# Tuning an antibody against a GSU2403 family protein

The target is a GSU2403 family nucleotidyltransferase fold protein from Alphaproteobacteria, possibly a single domain of it.

Target: AARMVAPDPRWFALQKLWMAAKPERAPQKQPKDRKQGIALLDAVWVAMRHYPLDEAFYETLPAALKPHFELWEANKPQRG

Starting antibody Fv: VH: EVQLVESGGGLVQPGGSLRLSCAASGFTFKNYRMHWVRQAPGKGLEWVASIYTGFNVPSYADSVKGRFTISADTSKNTAYLQMNSLRAEDTAVYYCARTDYNGDYEYFLPQGIDYWGQGTLVTVSS VL: DIQMTQSPSSLSASVGDRVTITCRASQSVVNYLAWYQQKPGKAPKLLIYSISYLQSGVPSRFSGSRSGTDFTLTISSLQPEDFATYYCQQHLDPSTFGQGTKVEIK

The predicted pose of the binder on its target:
């Protein structure tokens, strides 16, 4: 049977980080979107291991997103 | 205390090779962005290369692509710059440098380069 | 590559003067903009990161601001220890520095 393909949760998380960092936003920050993006990366890392958060994925990122991923990666939770 | 100590500079002929080292101490080397920045005598700063030590993924200035290789050995807390096919215009003081990623989860605040070594001189001359 | 055009190349000023240095980016750098101070024979020192945030230990007379792709470093009242060369840097990969501004005693 055909199934709906779920969106890639890694890309969804990065969209949240991208939206929070857009320079055209008012000086008020977008902490909700950023918090959601980081929380989703943590969840993927801990619980959704068929979506790798590795060097190959990192290399696909646009230049402006690489530091966001690096910050997450440097502070990521332990994997049980 | 964070320290970065460069070594390996010296005099080399055009077309030669040299390897620079940057020994880091006072922090866990893994999961930082390390940089090489150079400054020719009497000139401004030029970014050369960087590497994110979490994945050992490098990036290069166009002026050095294909000739220079940045690498990191997290077990030795050391970054390296392998310089091949050296030219007179590569003559410079080479600084090792670091970007810290201790950020605020509410905001993204890129830190820039917060620590620099003292530099090591590379002279490319006949 | 993103070009950083820094001006002026040099300036002369007296202690107590307000000094303004500008950098123009050839395209958006988001908030990946830092300012450095360098004294002769020394490594650069980070002054300001993320456009306007002072690095720890940097005096409050230093400030940074942005208007579009134009970035400004201001020293509100120049002190003797501020005579140095200043650089802006955009640090999206590949990173680029401005060409520098030498601040000299008048």
């Amino acid at each position: 049977a055909a199934r709906m393909v779920a969106p890639d949760p890694r890309w969804f998380a990065l969209q949240k980080l991208w939206m929070a960092a857009k320079p055209e936003r008012a000086p008020q920050k977008q902490p909700k979107d950023r918090k959601q993006g980081i929380a989703l990366l943590d969840a993927v890392w801990v619980a959704m291991r068929h979506y790798p958060l590795d060097e190959a994925f990192y290399e696909t990122l646009p230049a402006a997103l690489k530091p966001h991923f690096e910050l997450w990666e440097a502070n990521k939770p332990q994997r049980g | 205390e964070v320290q970065l100590v460069e070594s390996g500079g010296g005099l080399v002929q055009p077309g030669g090779s040299l390897r620079l080292s940057c020994a880091a101490s006072g922090f866990t080397f893994k999961n930082y962005r390390m940089h090489w920045v150079r400054q020719a005598p009497g000139k401004g700063l030029e970014w050369v290369a960087s590497i994110y030590t979490g994945f050992n993924v490098p990036s290069y200035a166009d002026s050095v692509k294909g000739r220079f290789t940045i690498s990191a050995d997290t077990s030795k807390n050391t970054a390296y710059l392998q310089m091949n096919s050296l030219r007179a215009e590569d003559t410079a003081v080479y600084y090792c440098a670091r970007t810290d990623y201790n950020g605020d989860y509410e905001y993204f605040l890129p830190q820039g380069i917060d620590y620099w070594g003292q530099g090591t001189l590379v002279t490319v001359s006949s | 590559d993103i070009q950083m055009t820094q001006s002026p190349s040099s300036l002369s000023a007296s202690v107590g003067d307000r000094v303004t240095i500008t950098c123009r980016a050839s395209q958006s750098v988001v908030n990946y903009l830092a300012w450095y101070q360098q004294k002769p024979g020394k490594a650069p020192k980070l002054l300001i990161y993320s456009i306007s945030y002072l690095q720890s230990g940097v005096p409050s007379r230093f400030s940074g601001s942005r208007s579009g792709t134009d970035f400004t470093l201001t020293i509100s009242s120049l002190q003797p220890e501020d005579f140095a060369t200043y650089y802006c840097q955009q640090h999206l990969d590949p990173s680029t520095f401005g060409q520098g501004t030498k601040v000299e005693i008048k």

The site is mostly helical, with acidic target residues (Glu55, Glu59, Glu70, Glu73) near aromatic and nonpolar ones (Tyr58, Pro67, Phe69, Leu71). Numbering runs sequentially along each chain, and residues with no heavy-chain or light-chain label belong to the target.

All structures and binding outcomes here are computed, not measured. Each mutant is compared with the template, the best design up to that point.

## CDR-H2 and its surroundings

What does heavy-chain Asn31Arg/Tyr52Ile/Tyr107Asn do? Heavy-chain Asn31 and Tyr52 hydrogen-bond to Glu73, the tyrosine also to Glu70's backbone, while heavy-chain Tyr107 grazes Arg34.

Prediction: The mutant ranks far lower and cannot be placed reliably. Losing the Glu73 bonds may contribute.

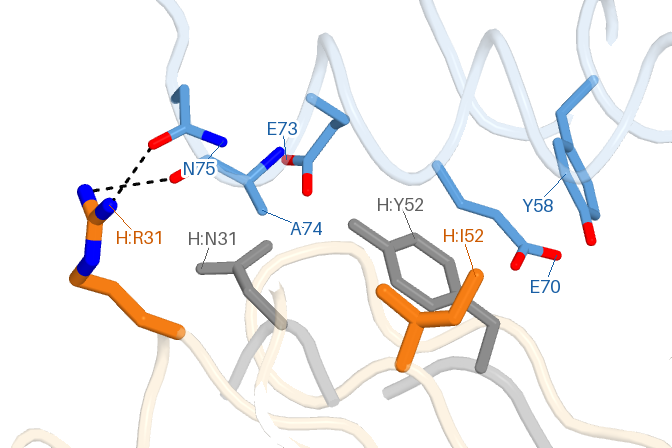
Heavy-chain Tyr52Ile and Asn31Arg near Glu70, Glu73 and Ala74, with old side chains gray, new ones orange and target residues blue. These views use one predicted model apiece and draw its polar contacts as dashes; the text goes by what most predictions agree on, which may be fewer bonds.

How about heavy-chain Gly54Lys/Phe108Tyr with light-chain Val30Asp? The glycine skims Glu73, the phenylalanine rests on Pro67, His68 and Leu71, and the valine has no steady partner.

Prediction: This mutant is favored by the calculation and becomes the template. The lysine forms a salt bridge with Glu73, despite nearby Lys76. The tyrosine sits among Arg34, Ile38, Leu71 and Trp72, and the aspartate hydrogen-bonds to Trp18. Any of these could offset the hydrogen bonds that heavy-chain Tyr52 loses.

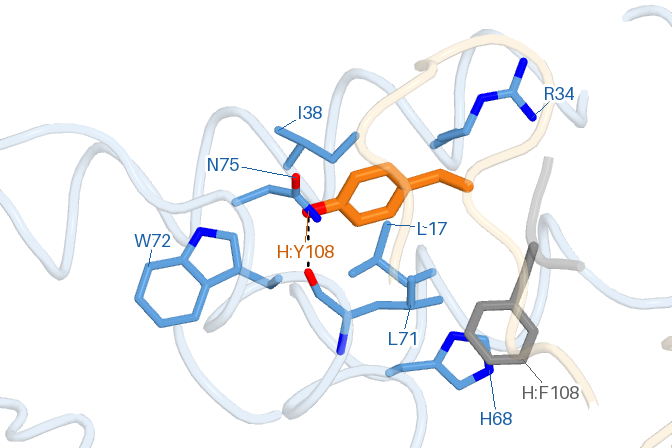
Heavy-chain Phe108Tyr among Arg34, Ile38, Leu71 and Trp72.

What happens with heavy-chain Phe55Met/Asn102Asp and light-chain Leu92Ile? The phenylalanine lies against Asp54, Glu55, Tyr58 and Phe69. The asparagine brushes Asn75, and the leucine Ala63 and Ala64.

Prediction: Much weaker binding is predicted, with no dependable pose. Flexible methionine may be a poor substitute for a flat ring among aromatic neighbors.

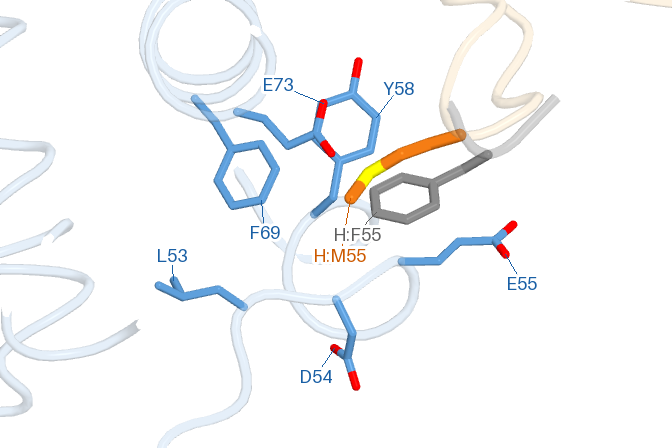
Heavy-chain Phe55Met beside Glu55, Tyr58 and Phe69.

And heavy-chain Phe55Leu/Tyr108Asn with light-chain Tyr32Leu? The heavy-chain rings sit by Tyr58 and Leu71, respectively. The light-chain tyrosine covers Pro67 and hydrogen-bonds to His68 and Ala64's backbone.

Prediction: It underperforms badly in silico. Heavy-chain Leu55 keeps only Tyr58 and Phe69, heavy-chain Asn108 reaches Leu17 and Leu71, and light-chain Leu32 retains just Pro67. The Glu73 salt bridge also goes. The smaller side chains probably leave the interface underfilled.

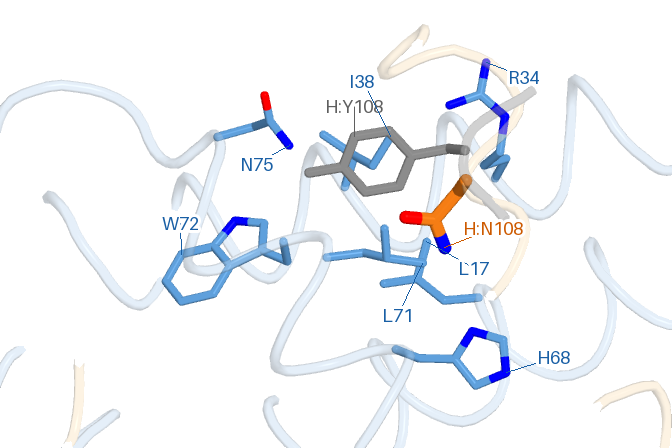
Heavy-chain Tyr108Asn near Leu17, Ile38 and Leu71.

Where does heavy-chain Phe55Met/Leu109Ile with light-chain Asp30Thr land? Besides the ring at Tyr58, this changes a leucine touching Ala21 and the aspartate bonded to Trp18.

Prediction: It ranks far lower, with its placement uncertain. Both methionine mutants fare alike with different companions, casting suspicion on their shared edit.

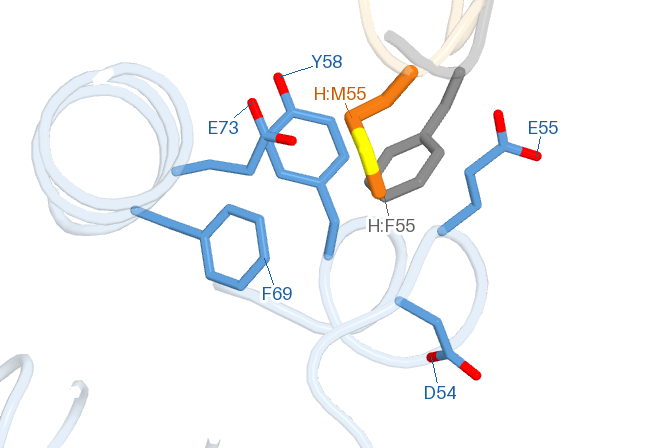
Heavy-chain Phe55Met near Asp54, Tyr58 and Phe69.

What comes of heavy-chain Phe55Glu/Val57Met with light-chain Asn31Asp? Both heavy-chain residues touch Tyr58, and the asparagine hydrogen-bonds to Ala21's backbone.

Prediction: The edits are expected to reduce affinity sharply, and no reliable complex emerges. A glutamate beside Asp54 and Glu55 plausibly meets repulsion.

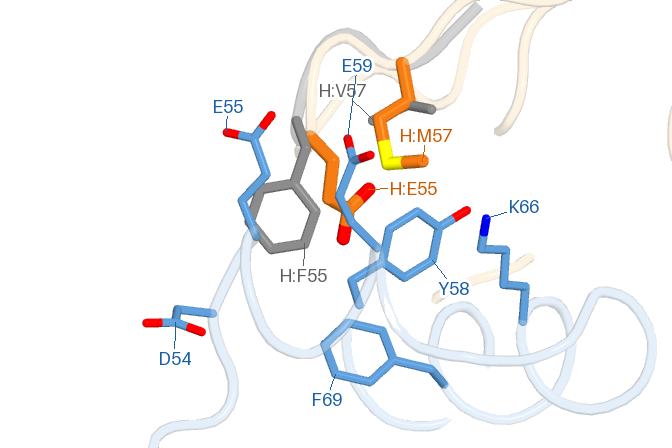
Heavy-chain Phe55Glu and Val57Met overlaid on the template's pose, near Asp54, Glu55 and Tyr58.

## Around the target's Glu70 and Leu71

How does heavy-chain Asn102Gln/Gly103Val/Tyr108Phe compare? The asparagine grazes Asn75, the glycine has no steady contact, and the tyrosine spans Arg34, Ile38, Leu71 and Trp72.

Prediction: It is disfavored by the calculation. The glutamine skims Leu71 and the valine meets Asn75, while the phenylalanine returns to Pro67, His68 and Leu71 and adds Ala21. The hydroxyl may help position the ring, though the valine could also reshape the loop.

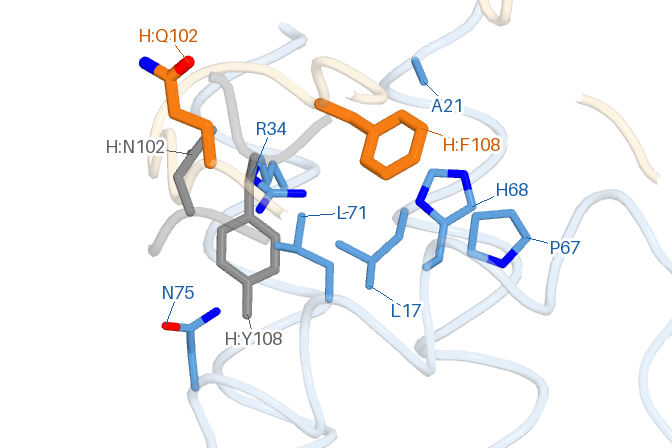
Heavy-chain Tyr108Phe and Asn102Gln near Pro67, His68, Leu71 and Asn75.

What about heavy-chain Tyr52Phe/Val57Ala/Asn102Asp/Tyr105Ile? In order, the old residues touch Tyr58 and Glu70, touch Tyr58, brush Asn75 and brush Ile38.

Prediction: The mutant is predicted to bind more weakly. The phenylalanine keeps its predecessor's partners and adds Glu73, the alanine retains Tyr58, the aspartate loses contact, and the isoleucine meets Asn75. These modest shifts offer no clear explanation.

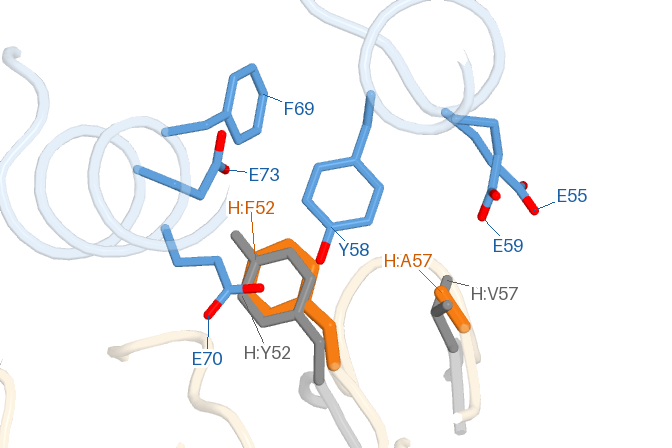
Heavy-chain Tyr52Phe and Val57Ala beside Tyr58, Glu70 and Glu73.

What follows from heavy-chain Arg33Trp/Phe55Thr/Glu106Asp with light-chain Tyr32Thr? The arginine forms a salt bridge with Glu70 and hydrogen-bonds to Tyr58, while the glutamate's backbone bonds to Arg34. The two rings cover Tyr58 and Pro67, respectively.

Prediction: The calculation strongly disfavors it and settles on no trustworthy pose. Removing a charge pair and two rings at once is probably too much.

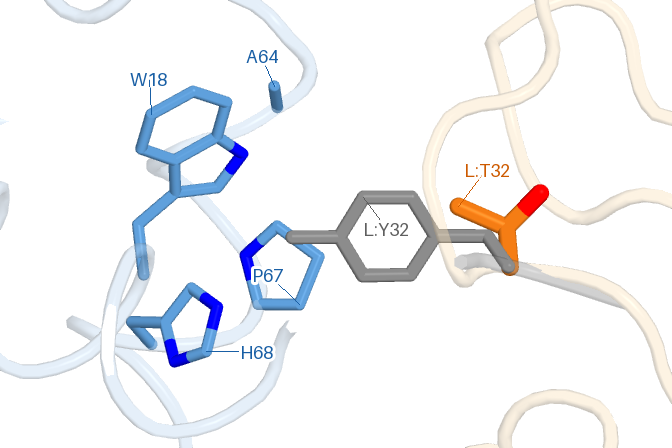
Light-chain Tyr32Thr overlaid on the template's pose, near Ala64, Pro67 and His68.

How does heavy-chain Arg33Ile/Lys54Trp/Pro110Ala fare? The arginine pairs with Glu70, the lysine with Glu73, and the proline leans on Pro67 and His68.

Prediction: It falls far below the template in silico, without a convincing placement. Neither replacement for the basic residues can form a salt bridge, a likely cost against this acidic helix.

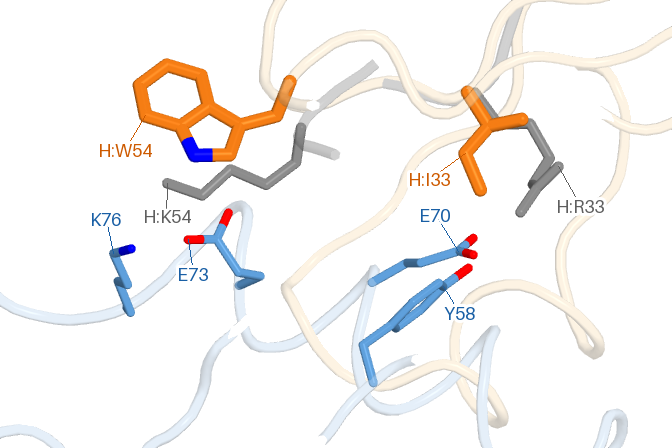
Heavy-chain Lys54Trp and Arg33Ile overlaid on the template's pose, near Glu70 and Glu73.

And heavy-chain Asn31Asp/Tyr52Arg/Tyr101Val with light-chain Tyr32Gln? The asparagine grazes Glu73 and Ala74, and heavy-chain Tyr52 touches Tyr58 and Glu70. Heavy-chain Tyr101 hydrogen-bonds to Glu70 and contacts Leu71 and Ala74, while light-chain Tyr32 holds Ala64, Pro67 and His68.

Prediction: Far weaker binding is expected, and the pose is unresolved. Lost aromatic packing or a new acid near Glu73 could be responsible.

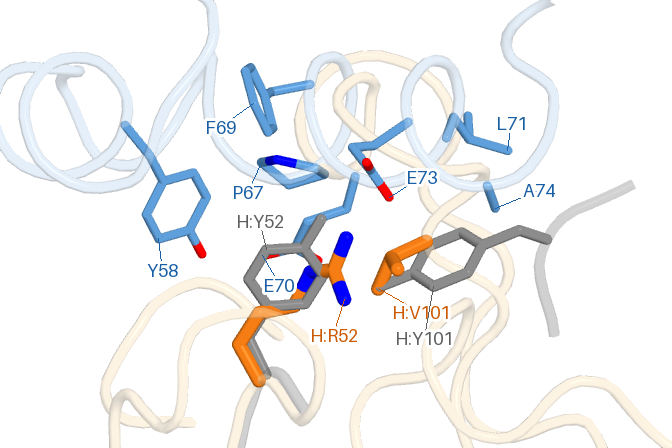
Heavy-chain Tyr101Val and Tyr52Arg overlaid on the template's pose, near Tyr58, Glu70 and Leu71.

What does heavy-chain Tyr101Asn/Tyr107Ser/Leu109Ile bring? The first tyrosine engages Glu70, Leu71 and Ala74, the second has no steady partner, and the leucine touches Ala21.

Prediction: It outperforms the template in silico and replaces it. The asparagine keeps only packing with Glu70, the serine skims Arg34, and the isoleucine stays on Ala21. Light-chain Asn31 trades its Ala21 bond for contact with Lys22. The contacts do not explain the gain, but neither ring appears essential.

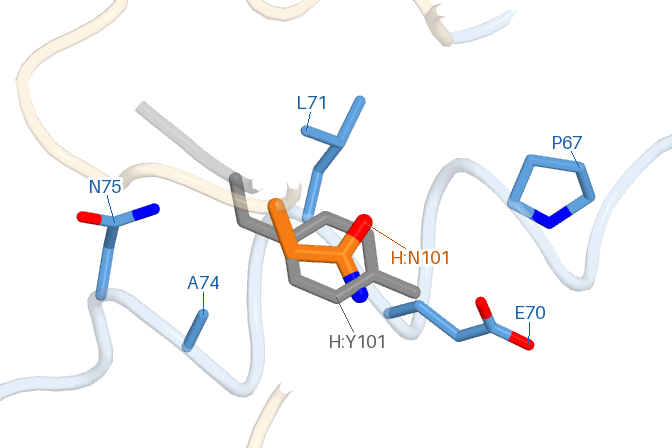
Heavy-chain Tyr101Asn near Glu70, Leu71 and Ala74.

## The rim and the target's Tyr58 patch

What changes with heavy-chain Asn31Ser/Tyr32His/Val57Ser and light-chain Asn31Gly? The heavy-chain asparagine touches Ala74, the tyrosine has no lasting contact, the valine meets Tyr58, and the light-chain asparagine meets Lys22.

Prediction: The set is expected to enhance affinity and is carried forward as the template. Heavy-chain Ser31 keeps Ala74 and heavy-chain Ser57 hydrogen-bonds to Glu59, while the histidine and glycine make no steady contact. Heavy-chain Tyr52, Asn102 and Ser107 gain hydrogen bonds to Glu73, Ala74 and Arg34, respectively, suggesting a better polar fit overall.

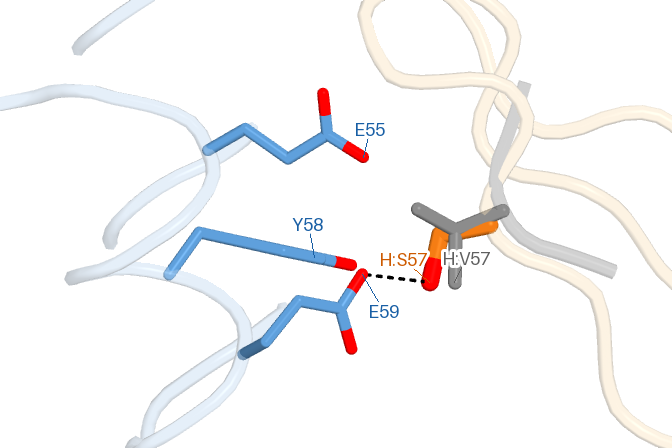
Heavy-chain Val57Ser beside Tyr58 and Glu59.

How about heavy-chain Phe55Lys with light-chain Asp30Leu/Tyr32Leu/Ser52His? The phenylalanine occupies the Tyr58 patch and the tyrosine holds Ala64, Pro67 and His68. The aspartate now only brushes Trp18 and Ala64, and the serine Pro23.

Prediction: The mutant ranks much lower. The lysine keeps the ring's neighbors and pairs with Glu73, but heavy-chain Lys54 loses that bridge. Light-chain Leu30 contacts Trp18 and Ala64, light-chain Leu32 keeps only Ala64, and the histidine touches nothing steadily. Swapping one bridge for another probably cannot repay two lost rings.

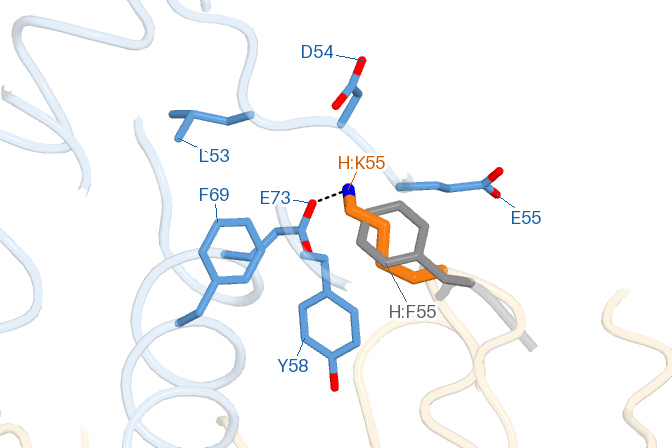
Heavy-chain Phe55Lys near Tyr58, Phe69 and Glu73.

And heavy-chain Phe55Leu/Ser57His/Ile109Leu with light-chain Asp30Glu? The old residues respectively cover the Tyr58 patch, bond to Glu59, touch Ala21 and graze Trp18.

Prediction: It is predicted to bind far more weakly. Heavy-chain Leu55 reaches only Glu55 and Tyr58, and the histidine exchanges the Glu59 bond for contact with Tyr58 and Lys66. These losses seem to outweigh the retained Ala21 contact and the glutamate's new bond to Trp18.

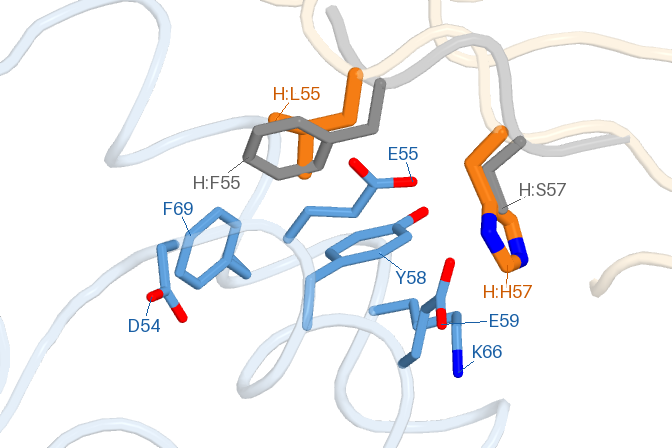
Heavy-chain Phe55Leu and Ser57His near Tyr58, Glu59 and Lys66.

## CDR-H3 and CDR-L2

What does heavy-chain Tyr108Ile with light-chain Ser50Asp/Tyr53Trp do? The heavy-chain tyrosine contacts Leu17, Arg34, Ile38, Leu71 and Trp72. Both light-chain residues skim the region around Pro23.

Prediction: It ranks about level, so the template stays. The isoleucine meets Leu71 and Asn75, the aspartate brushes Ala21, and the tryptophan brushes Arg34. Heavy-chain Asn101 gains Leu71 and heavy-chain Gly103 bonds to Asn75, perhaps compensating for contacts lost elsewhere.

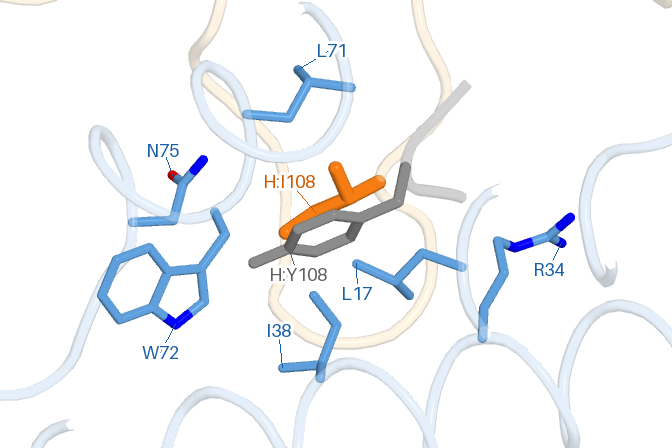
Heavy-chain Tyr108Ile near Ile38, Leu71 and Asn75.

What happens with heavy-chain Arg33Val/Tyr105Gly/Tyr108Arg and light-chain Ser52Thr? The arginine holds Glu70 and Tyr58, the tyrosines lie against Asn75 and the Leu71 patch, respectively, and the serine grazes Pro23.

Prediction: It underperforms by a wide margin in silico. The valine only skims Glu70, the glycine only skims Asn75, and the threonine makes no steady contact. Heavy-chain Arg108 touches Ile38 and Leu71, bonds to Asn75 and pairs with Asp42, which apparently cannot make up for those losses.

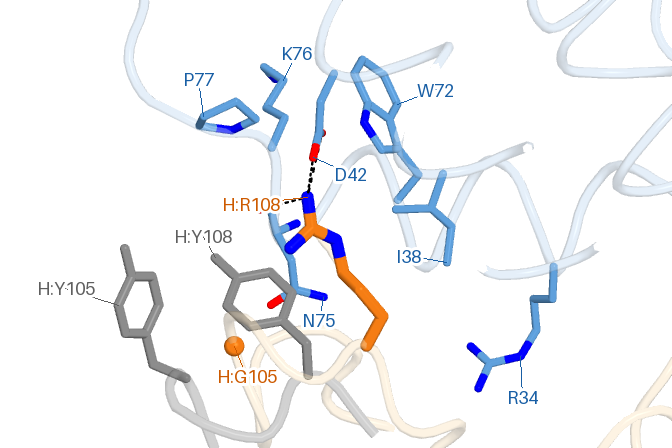
Heavy-chain Tyr108Arg and Tyr105Gly, with the template overlaid on the mutant's pose, near Ile38, Asp42 and Asn75.

## What the target wants

The best design ranks far above the start and has a confidently predicted interface. It carries heavy-chain Asn31Ser/Tyr32His/Gly54Lys/Val57Ser/Tyr101Asn/Tyr107Ser/Phe108Tyr/Leu109Ile and light-chain Val30Asp/Asn31Gly.

Final design: VH: EVQLVESGGGLVQPGGSLRLSCAASGFTFKSHRMHWVRQAPGKGLEWVASIYTKFNSPSYADSVKGRFTISADTSKNTAYLQMNSLRAEDTAVYYCARTDNNGDYESYIPQGIDYWGQGTLVTVSS VL: DIQMTQSPSSLSASVGDRVTITCRASQSVDGYLAWYQQKPGKAPKLLIYSISYLQSGVPSRFSGSRSGTDFTLTISSLQPEDFATYYCQQHLDPSTFGQGTKVEIK

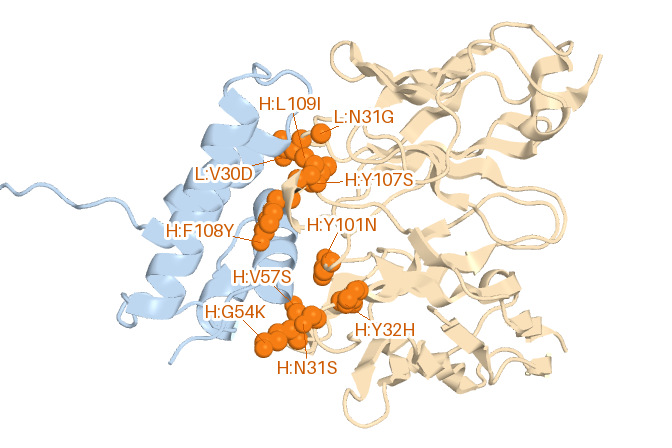
The final complex, with the target pale blue, the antibody pale orange and side chains that differ from the start as orange spheres.

No edit is tested alone, so each position's role is an inference. The predictions favor positive charge facing the acidic helix, with heavy-chain Arg33 at Glu70 and heavy-chain Lys54 at Glu73. They also favor aromatic rings: heavy-chain Phe55 against Tyr58 and Phe69, heavy-chain Tyr52 by Glu70 and Glu73, and light-chain Tyr32 over Pro67 and His68.

Near Leu71, the calculation prefers tyrosine at heavy-chain 108, though isoleucine holds level in one combination. Small polar side chains suit heavy-chain 31, 57, 101 and 107, with the serine at 57 reaching Glu59.

Above all, the predictions argue against replacing heavy-chain Arg33, heavy-chain Phe55 or light-chain Tyr32. Every mutant that does so ranks far lower, even when it gains a new salt bridge.